Q: The target is CchlQ from Streptomyces, possibly a single domain of it: MYIEFIAAVGRCHTRLRGIAQAQDPAVDPDLAARAALDEAAVHEVRERFFIDASADVAGAGQAMFQQLRAVQRVVGTGATHTSPAFHDAYHPYLDMVWAYRVAVRGELKDRTFSPASFGWDAWDGRERCPVCREELTAGA

The starting binder is an 84-residue miniprotein: SRIEKVRILADDLEDIIEDGMTPSKQIALAMYDLLLLVQKLKEERRQNGSSAEADEVLEAAEAVLRRGAKKVKNPEKFLEFLDQ

Co-folded model of the target and the binder:
Amino acid sequence: MYIEFIAAVGRCHTRLRGIAQAQDPAVDPDLAARAALDEAAVHEVRERFFIDASADVAGAGQAMFQQLRAVQRVVGTGATHTSPAFHDAYHPYLDMVWAYRVAVRGELKDRTFSPASFGWDAWDGRERCPVCREELTAGA
Amino acid sequence: SRIEKVRILADDLEDIIEDGMTPSKQIALAMYDLLLLVQKLKEERRQNGSSAEADEVLEAAEAVLRRGAKKVKNPEKFLEFLDQ
């Protein structure tokens, strides 16, 4: 369920971002943002995820879900994807997605290669958000 | 199944690449997660025999990984691993 959960979260976030980008005056952003969770089946997948998740992965998954809900609430207010309000929710969401992937990877034991094999273990901590250009903390 | 997990992560990676908002580190970590499953599916194929479904999903996943490599640091070593 670990893979299914991150994919459901990703689908939901893609829909939320689309709502924030389109700014369609015919669309109620609160209604559309709530519908994004249902359309991505996040609640259903999350419930199944918790049945089998280890304590570390469950904690990371819950934190990621809470930040997805923070993005959903901000999009529901009508915030655009370039606004400070959106990015105040978006950056912690990215941090928790990173932490979730790291927690899942740390639980896997059969590794024939690592991020070091590609030079990705020493990625400097100066990466900035591609949209708002604020410094990101994940992976630093 | 491994085939379905590869398909799911390949679709997720494609969405991440297409959105224009995902930082390079996030793309790289998603690519690493997908590559791990791709290598496991390839190993299963060597041990248990190929199938049209496995071959199709591996082809699609590798195409997405090559597109992702354009977004990350030092893609040359990653592409060497992929081509093995």
């Amino acid at each position: 369920m670990y893979i299914e959960f991150i994919a459901a979260v990703g689908r939901c976030h893609t829909r939320l971002r689309g709502i924030a980008q389109a700014q369609d005056p015919a669309v109620d952003p609160d209604l559309a943002a709530r519908a994004a969770l249902d359309e991505a089946a996040v609640h259903e997948v999350r419930e199944r995820f918790f049945i089998d998740a280890s304590a570390d992965v469950a904690g990371a998954g819950q934190a990621m879900f809470q930040q997805l809900r923070a993005v959903q609430r901000v999009v529901g207010t009508g915030a655009t994807h370039t606004s400070p309000a959106f990015h105040d929710a978006y950056h912690p969401y990215l941090d928790m997605v990173w932490a979730y992937r790291v927690a899942v990877r740390g639980e896997l034991k059969d590794r024939t290669f690592s991020p070091a094999s590609f030079g990705w273990d020493a990625w400097d901590g100066r990466e900035r958000c591609p949209v708002c250009r604020e410094e990101l903390t994940a992976g630093a | 199944s491994r085939i379905e997990k590869v398909r799911i992560l390949a679709d997720d990676l494609e969405d991440i690449i297409e959105d224009g908002m995902t930082p390079s580190k996030q793309i790289a970590l998603a690519m690493y997660d997908l590559l791990l499953l791709v290598q496991k599916l390839k190993e299963e194929r060597r041990q248990n025999g190929s199938s049209a479904e496995a071959d199709e999903v591996l082809e699609a996943a590798e195409a997405v990984l090559r597109r992702g490599a354009k977004k990350v640091k030092n893609p040359e070593k990653f592409l060497e691993f992929l081509d093995q």

How does it sit?

A: All structures and changes in binding described here are computed, not measured. The binder's helix 2 lies along the target's W98, R101, F113, F118, W120 and W123. Helix 1 meets the target's I3 and E4, and the loop between these helices reaches the target's R17, Y90 and L94. Helix 4 and the loop before it also cover the target's F118 and W120. This is the first working design.

Q: Take binder swaps I8->W and D19->E. I8 rests on target I3, and D19 forms a salt bridge with target R17. Is this predicted to improve on the working design?

A: No, it is a large predicted step backward, so neither swap stays. E19 keeps the salt bridge, but W8 finds no steady contact, the binder shifts, and its K5 and L9 leave target I3. The bulky indole may not fit there.

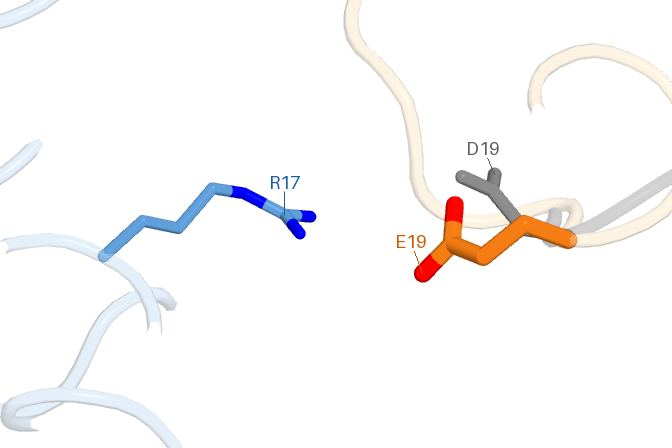
D19->E beside target R17, with the old side chain gray, the new one orange and target residues blue. Here and below, any dashes link polar atoms that lie close in one sampled model; some don't hold up in repeat predictions, and the text doesn't count them.

Q: Do D19->N and K73->E improve the modelled fit? D19 pairs with target R17, while K73 lies against target W123 and hydrogen-bonds through its backbone to target W120.

A: No, predicted binding worsens, and both are dropped. E73 keeps those contacts, but N19 has no steady partner. Losing the salt bridge could be responsible, as could reversing the charge at 73.

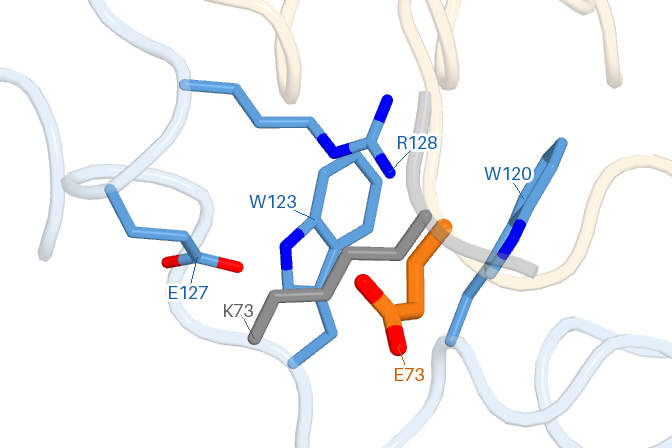
K73->E with target W120, W123, E127 and R128.

Q: Binder M21 touches target R17, H81, F86, Y90 and V131, and binder L29 touches target W98 and R101. True or false: M21->D with L29->S would cost predicted binding.

A: False; the predicted gain is large, and this becomes the working design. D21 gives up the aromatic contacts but forms a salt bridge with target R17. S29 stays against target W98 and hydrogen-bonds to target R105. Short polar groups probably suit these arginines better than hydrophobic ones, though the credit cannot be divided.

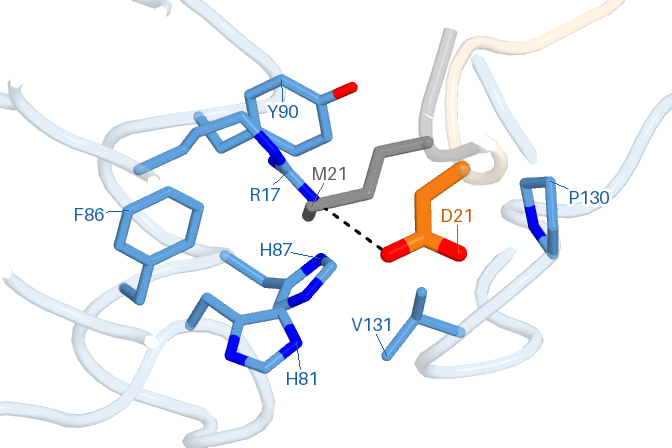
M21->D among target R17, H81, F86, Y90 and V131.

Q: Binder D11 has no steady target contact, and D19 still pairs with target R17. With D11->E and D19->N, does the binder hold on more tightly in the model?

A: Seemingly yes, and both are carried forward. E11 makes no steady contact either. N19 hydrogen-bonds to target R17, and the backbone of binder D21 bonds to target Y90. With D21 now supplying a negative charge, a neutral amide may suffice at 19, although the earlier N19 design also had a different accompanying swap.

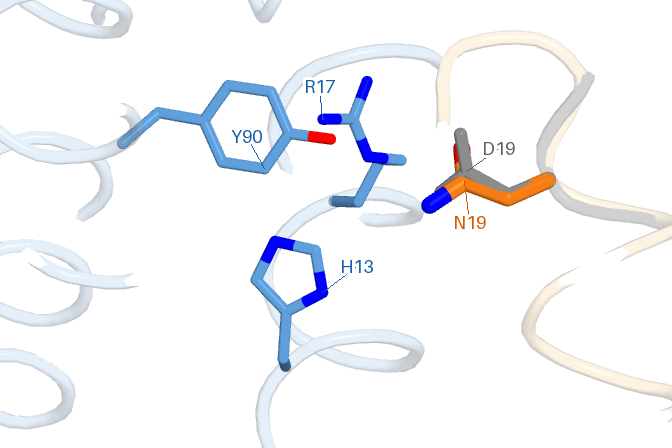
D19->N near target H13, R17 and Y90.

Q: Should I expect K5->F and F78->L to boost binding? K5 touches target I3 and pairs with target E4, and F78 sits against target F118 and W120.

A: No, expect a steep decline, and the working design stands. No reliable placement emerges, so the new contacts are unknown. Removing a salt bridge or an aromatic ring could each plausibly hurt.

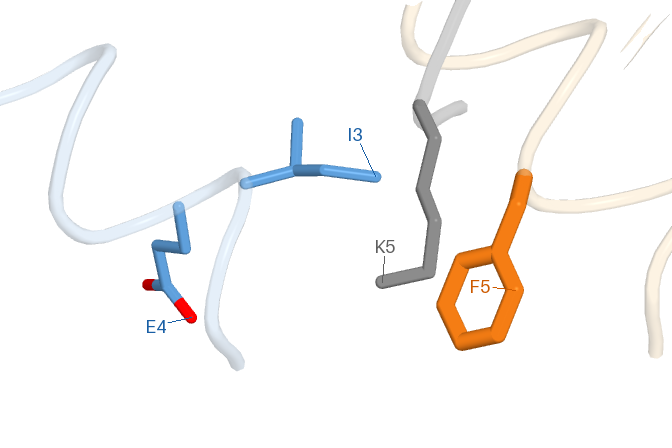
K5->F with target I3 and E4.

Q: Consider K25->T, S29->T and F78->Y. K25 lies along target W98 and W123 and bonds to target E127 and T137. S29 meets target W98 and R105, and F78 meets target F118 and W120. Is the prediction an improvement?

A: No, it is a major predicted setback, and all are discarded. The binder's position is uncertain, so contacts cannot explain it. Threonine lacks lysine's reach, and its branching is less favorable in a helix, which may contribute.

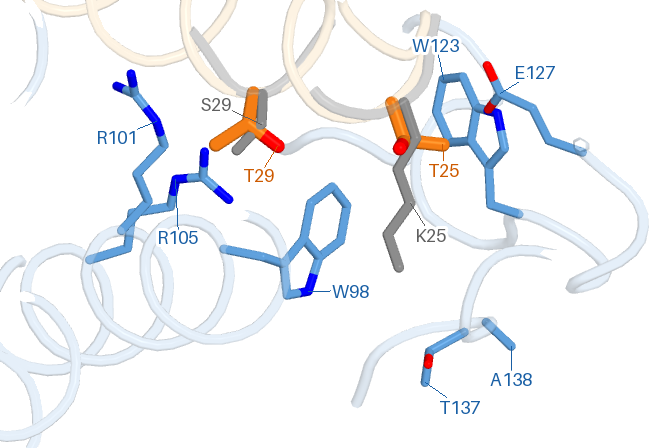
K25->T and S29->T with target W98, R101, R105, W123 and E127.

Q: Binder D12 forms a salt bridge with target R101, and F78 contacts target F118 and W120. Do D12->S and F78->Y improve computed complementarity?

A: No, predicted binding worsens sharply, so the working design is unchanged. S12 only grazes target A7. Y78 keeps target F118, but it and binder M31 and V72 all lose target W120. The added hydroxyl may disturb that hydrophobic cluster, and the missing salt bridge may also matter.

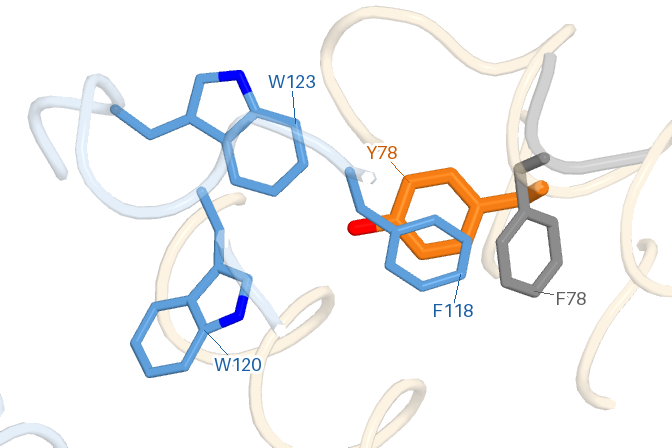
F78->Y with target F118, W120 and W123.

Q: The backbone of binder S24 bonds to target E127, and binder D33 pairs with target R101 and R105. True or false: S24->A with D33->E would cost predicted binding.

A: True, much is lost in the prediction, and neither is kept. The model cannot place this binder with confidence. Glutamate's extra length might misplace the charge, or serine might be needed to cap the start of helix 2.

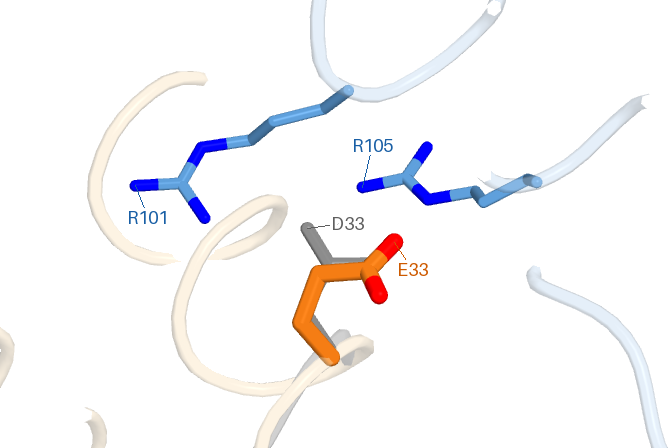
D33->E with target R101 and R105.

Q: Binder A28 nestles against target W120 and W123. Binder Y32 spans target R105, F113, S114, P115 and W120, and bonds to the F113 backbone. Do A28->L and Y32->S give a tighter modelled hold?

A: Seemingly not; the predicted grip loosens greatly, and both are set aside. There is no dependable complex to inspect. Leucine may crowd the tryptophans, while serine cannot cover the surface that a ring does.

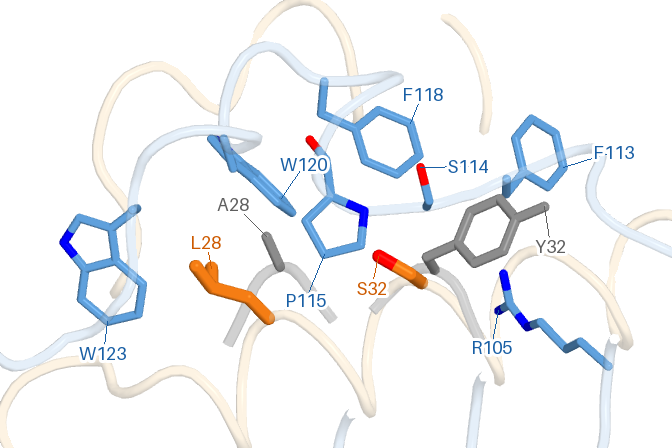
Y32->S and A28->L with target R105, F113, P115, W120 and W123.

Q: Should I expect a boost from L9->Q and D33->N? L9 rests on target I3, and D33 bridges target R101 and R105.

A: No, expect a large drop, which leaves the working design in place. The binder shifts, Q9 has no steady contact, and binder K5 and I8 also leave target I3. N33 has just a hydrogen bond to target R101. Losing both a hydrophobic contact and a charge pairing is the likely cause.

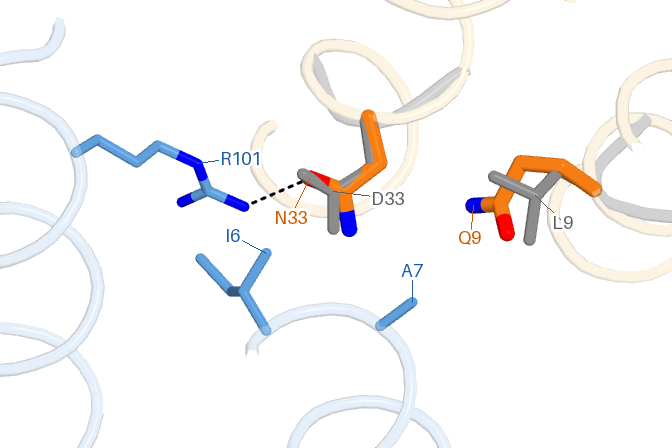
D33->N and L9->Q with target I6, A7 and R101.

Q: What about E4->R, G20->P and T22->M? Binder E4 and G20 have no steady target contact, and T22 only brushes target Y90 and P130. Is this predicted to beat the working design?

A: Yes, it is a predicted improvement and becomes the working design. Binder R4 pairs with target E4, replacing binder K5 in that role. M22 settles against target L94, P20 grazes target P130, and binder N19 gains a hydrogen bond to target Y90. Better charge matching, added hydrophobic contact and a stiffer loop could all contribute.

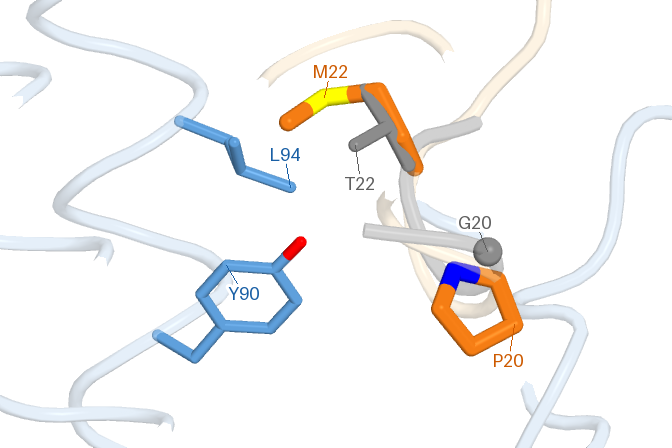
T22->M and G20->P with target Y90 and L94.

Q: Binder N19 hydrogen-bonds to target R17 and Y90, and binder M31 leans on target W120. Do N19->L and M31->Q make a better predicted match?

A: No, computed binding is far worse, and both are dropped. L19 still touches target R17 but cannot make those hydrogen bonds. Q31 still touches target W120, though an amide probably suits that ring less well than methionine does.

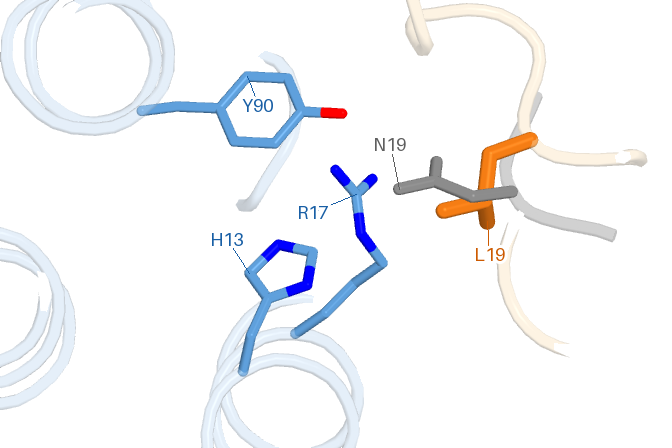
N19->L with target H13, R17 and Y90.

Q: Binder I16 and A30 each make only faint contact with target R101. True or false: I16->Q with A30->Q would weaken predicted binding.

A: True, the predicted loss is large, and neither stays. Q16 skims target G10 and T14, and Q30 lies against target R101, while hydrogen bonds to target Y90, F118 and A122 disappear elsewhere. The local contacts explain little; the old residues may help the binder's own helices fit together.

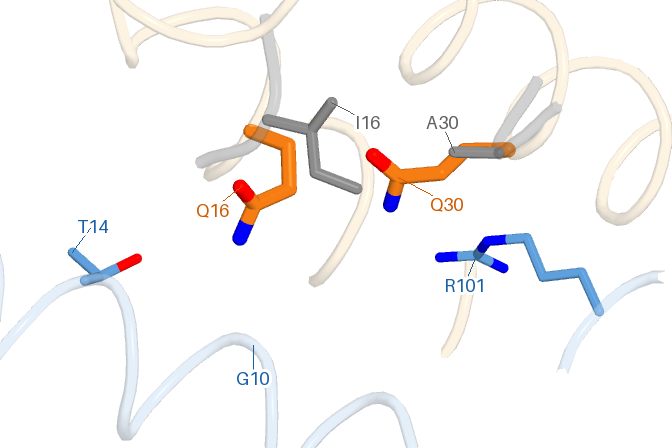
I16->Q and A30->Q with target G10, T14 and R101.

Q: Does P20->W with A30->Q hold the target more tightly in the model? P20 just grazes target P130, and A30 grazes target R101.

A: Seemingly not; the modelled grip is much looser, so the working design stands. W20 reaches target H13, Y93, L94 and V97, and Q30 meets target R105. But the binder shifts, its R4 losing target E4 and its K5 losing target I3. The new contacts seem to come at the expense of the original placement.

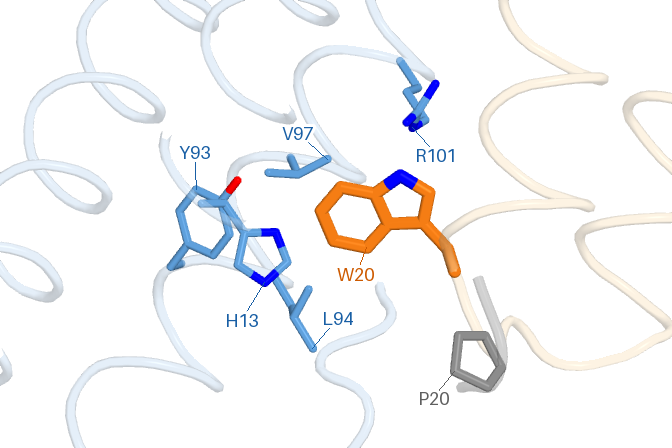
P20->W with target H13, Y93, L94 and V97.

Q: Binder S29 touches target W98 and bonds to target R105, and binder F78 lies against target F118 and W120. Should I expect S29->Q and F78->Y to boost binding?

A: No, expect a severe decline, and neither is kept. The binder moves, and neither new residue has a steady contact. Glutamine may be too long for serine's niche, but every design with Y78 has fared badly in the predictions, so blame is uncertain.

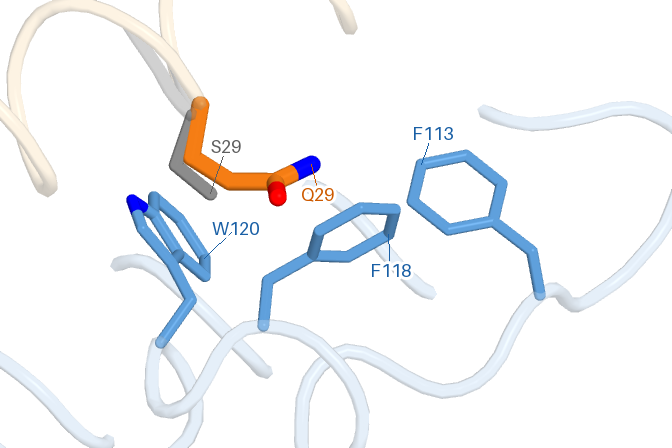
S29->Q with target F113, F118 and W120.

Q: Take Y32->F and F81->K. Y32 covers target R105, F113, S114, P115 and W120 and bonds to the F113 backbone, while F81 touches target F113 and F118. Is this a predicted improvement?

A: No, the prediction is roughly equal, and the working design is retained. F32 loses the hydrogen bond but covers the same residues plus target F118. K81 keeps both contacts, presumably through its hydrocarbon stem. The ring at 32 appears to matter more than the hydroxyl.

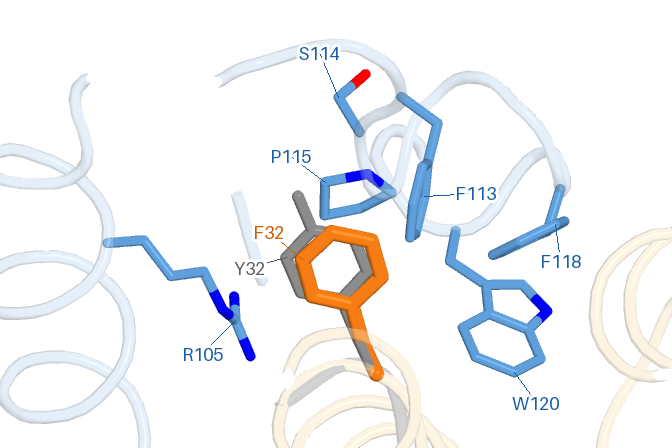
Y32->F with target R105, F113, P115, F118 and W120.

Q: Which design is best overall?

A: The one carrying E4->R, D11->E, D19->N, G20->P, M21->D, T22->M and L29->S. It is predicted to bind far better than the start, with a confidently modelled interface: SRIRKVRILAEDLEDIIENPDMPSKQIASAMYDLLLLVQKLKEERRQNGSSAEADEVLEAAEAVLRRGAKKVKNPEKFLEFLDQ

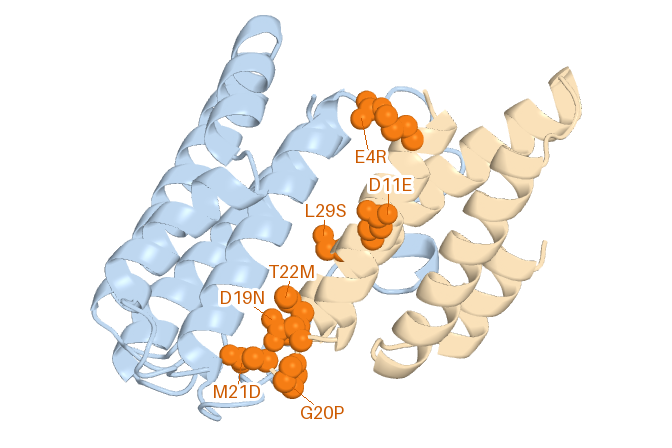
The final complex, with the target pale blue, the binder pale orange and side chains that differ from the start as orange spheres.

Q: What does this target want from a binder?

A: The predictions favor hydrophobic cover for the target's F113, F118, W120 and W123: on the binder, a small A28, M31, an aromatic ring at 32 and F78, with lysine tolerated at 81. The target's arginines favor short acidic or polar partners, with binder N19 and D21 at R17, and binder D12, S29 and D33 around R101 and R105. Binder K25 lies along target W98 and W123, M22 covers target L94, I8 and L9 cover target I3, and R4 pairs with target E4.

The predictions argue against tryptophan at binder positions 8 and 20, extra bulk at 28, 29 and 30, replacing F78, and altering D12 or D33. Because the swaps always come in groups, these preferences are inferences about single positions.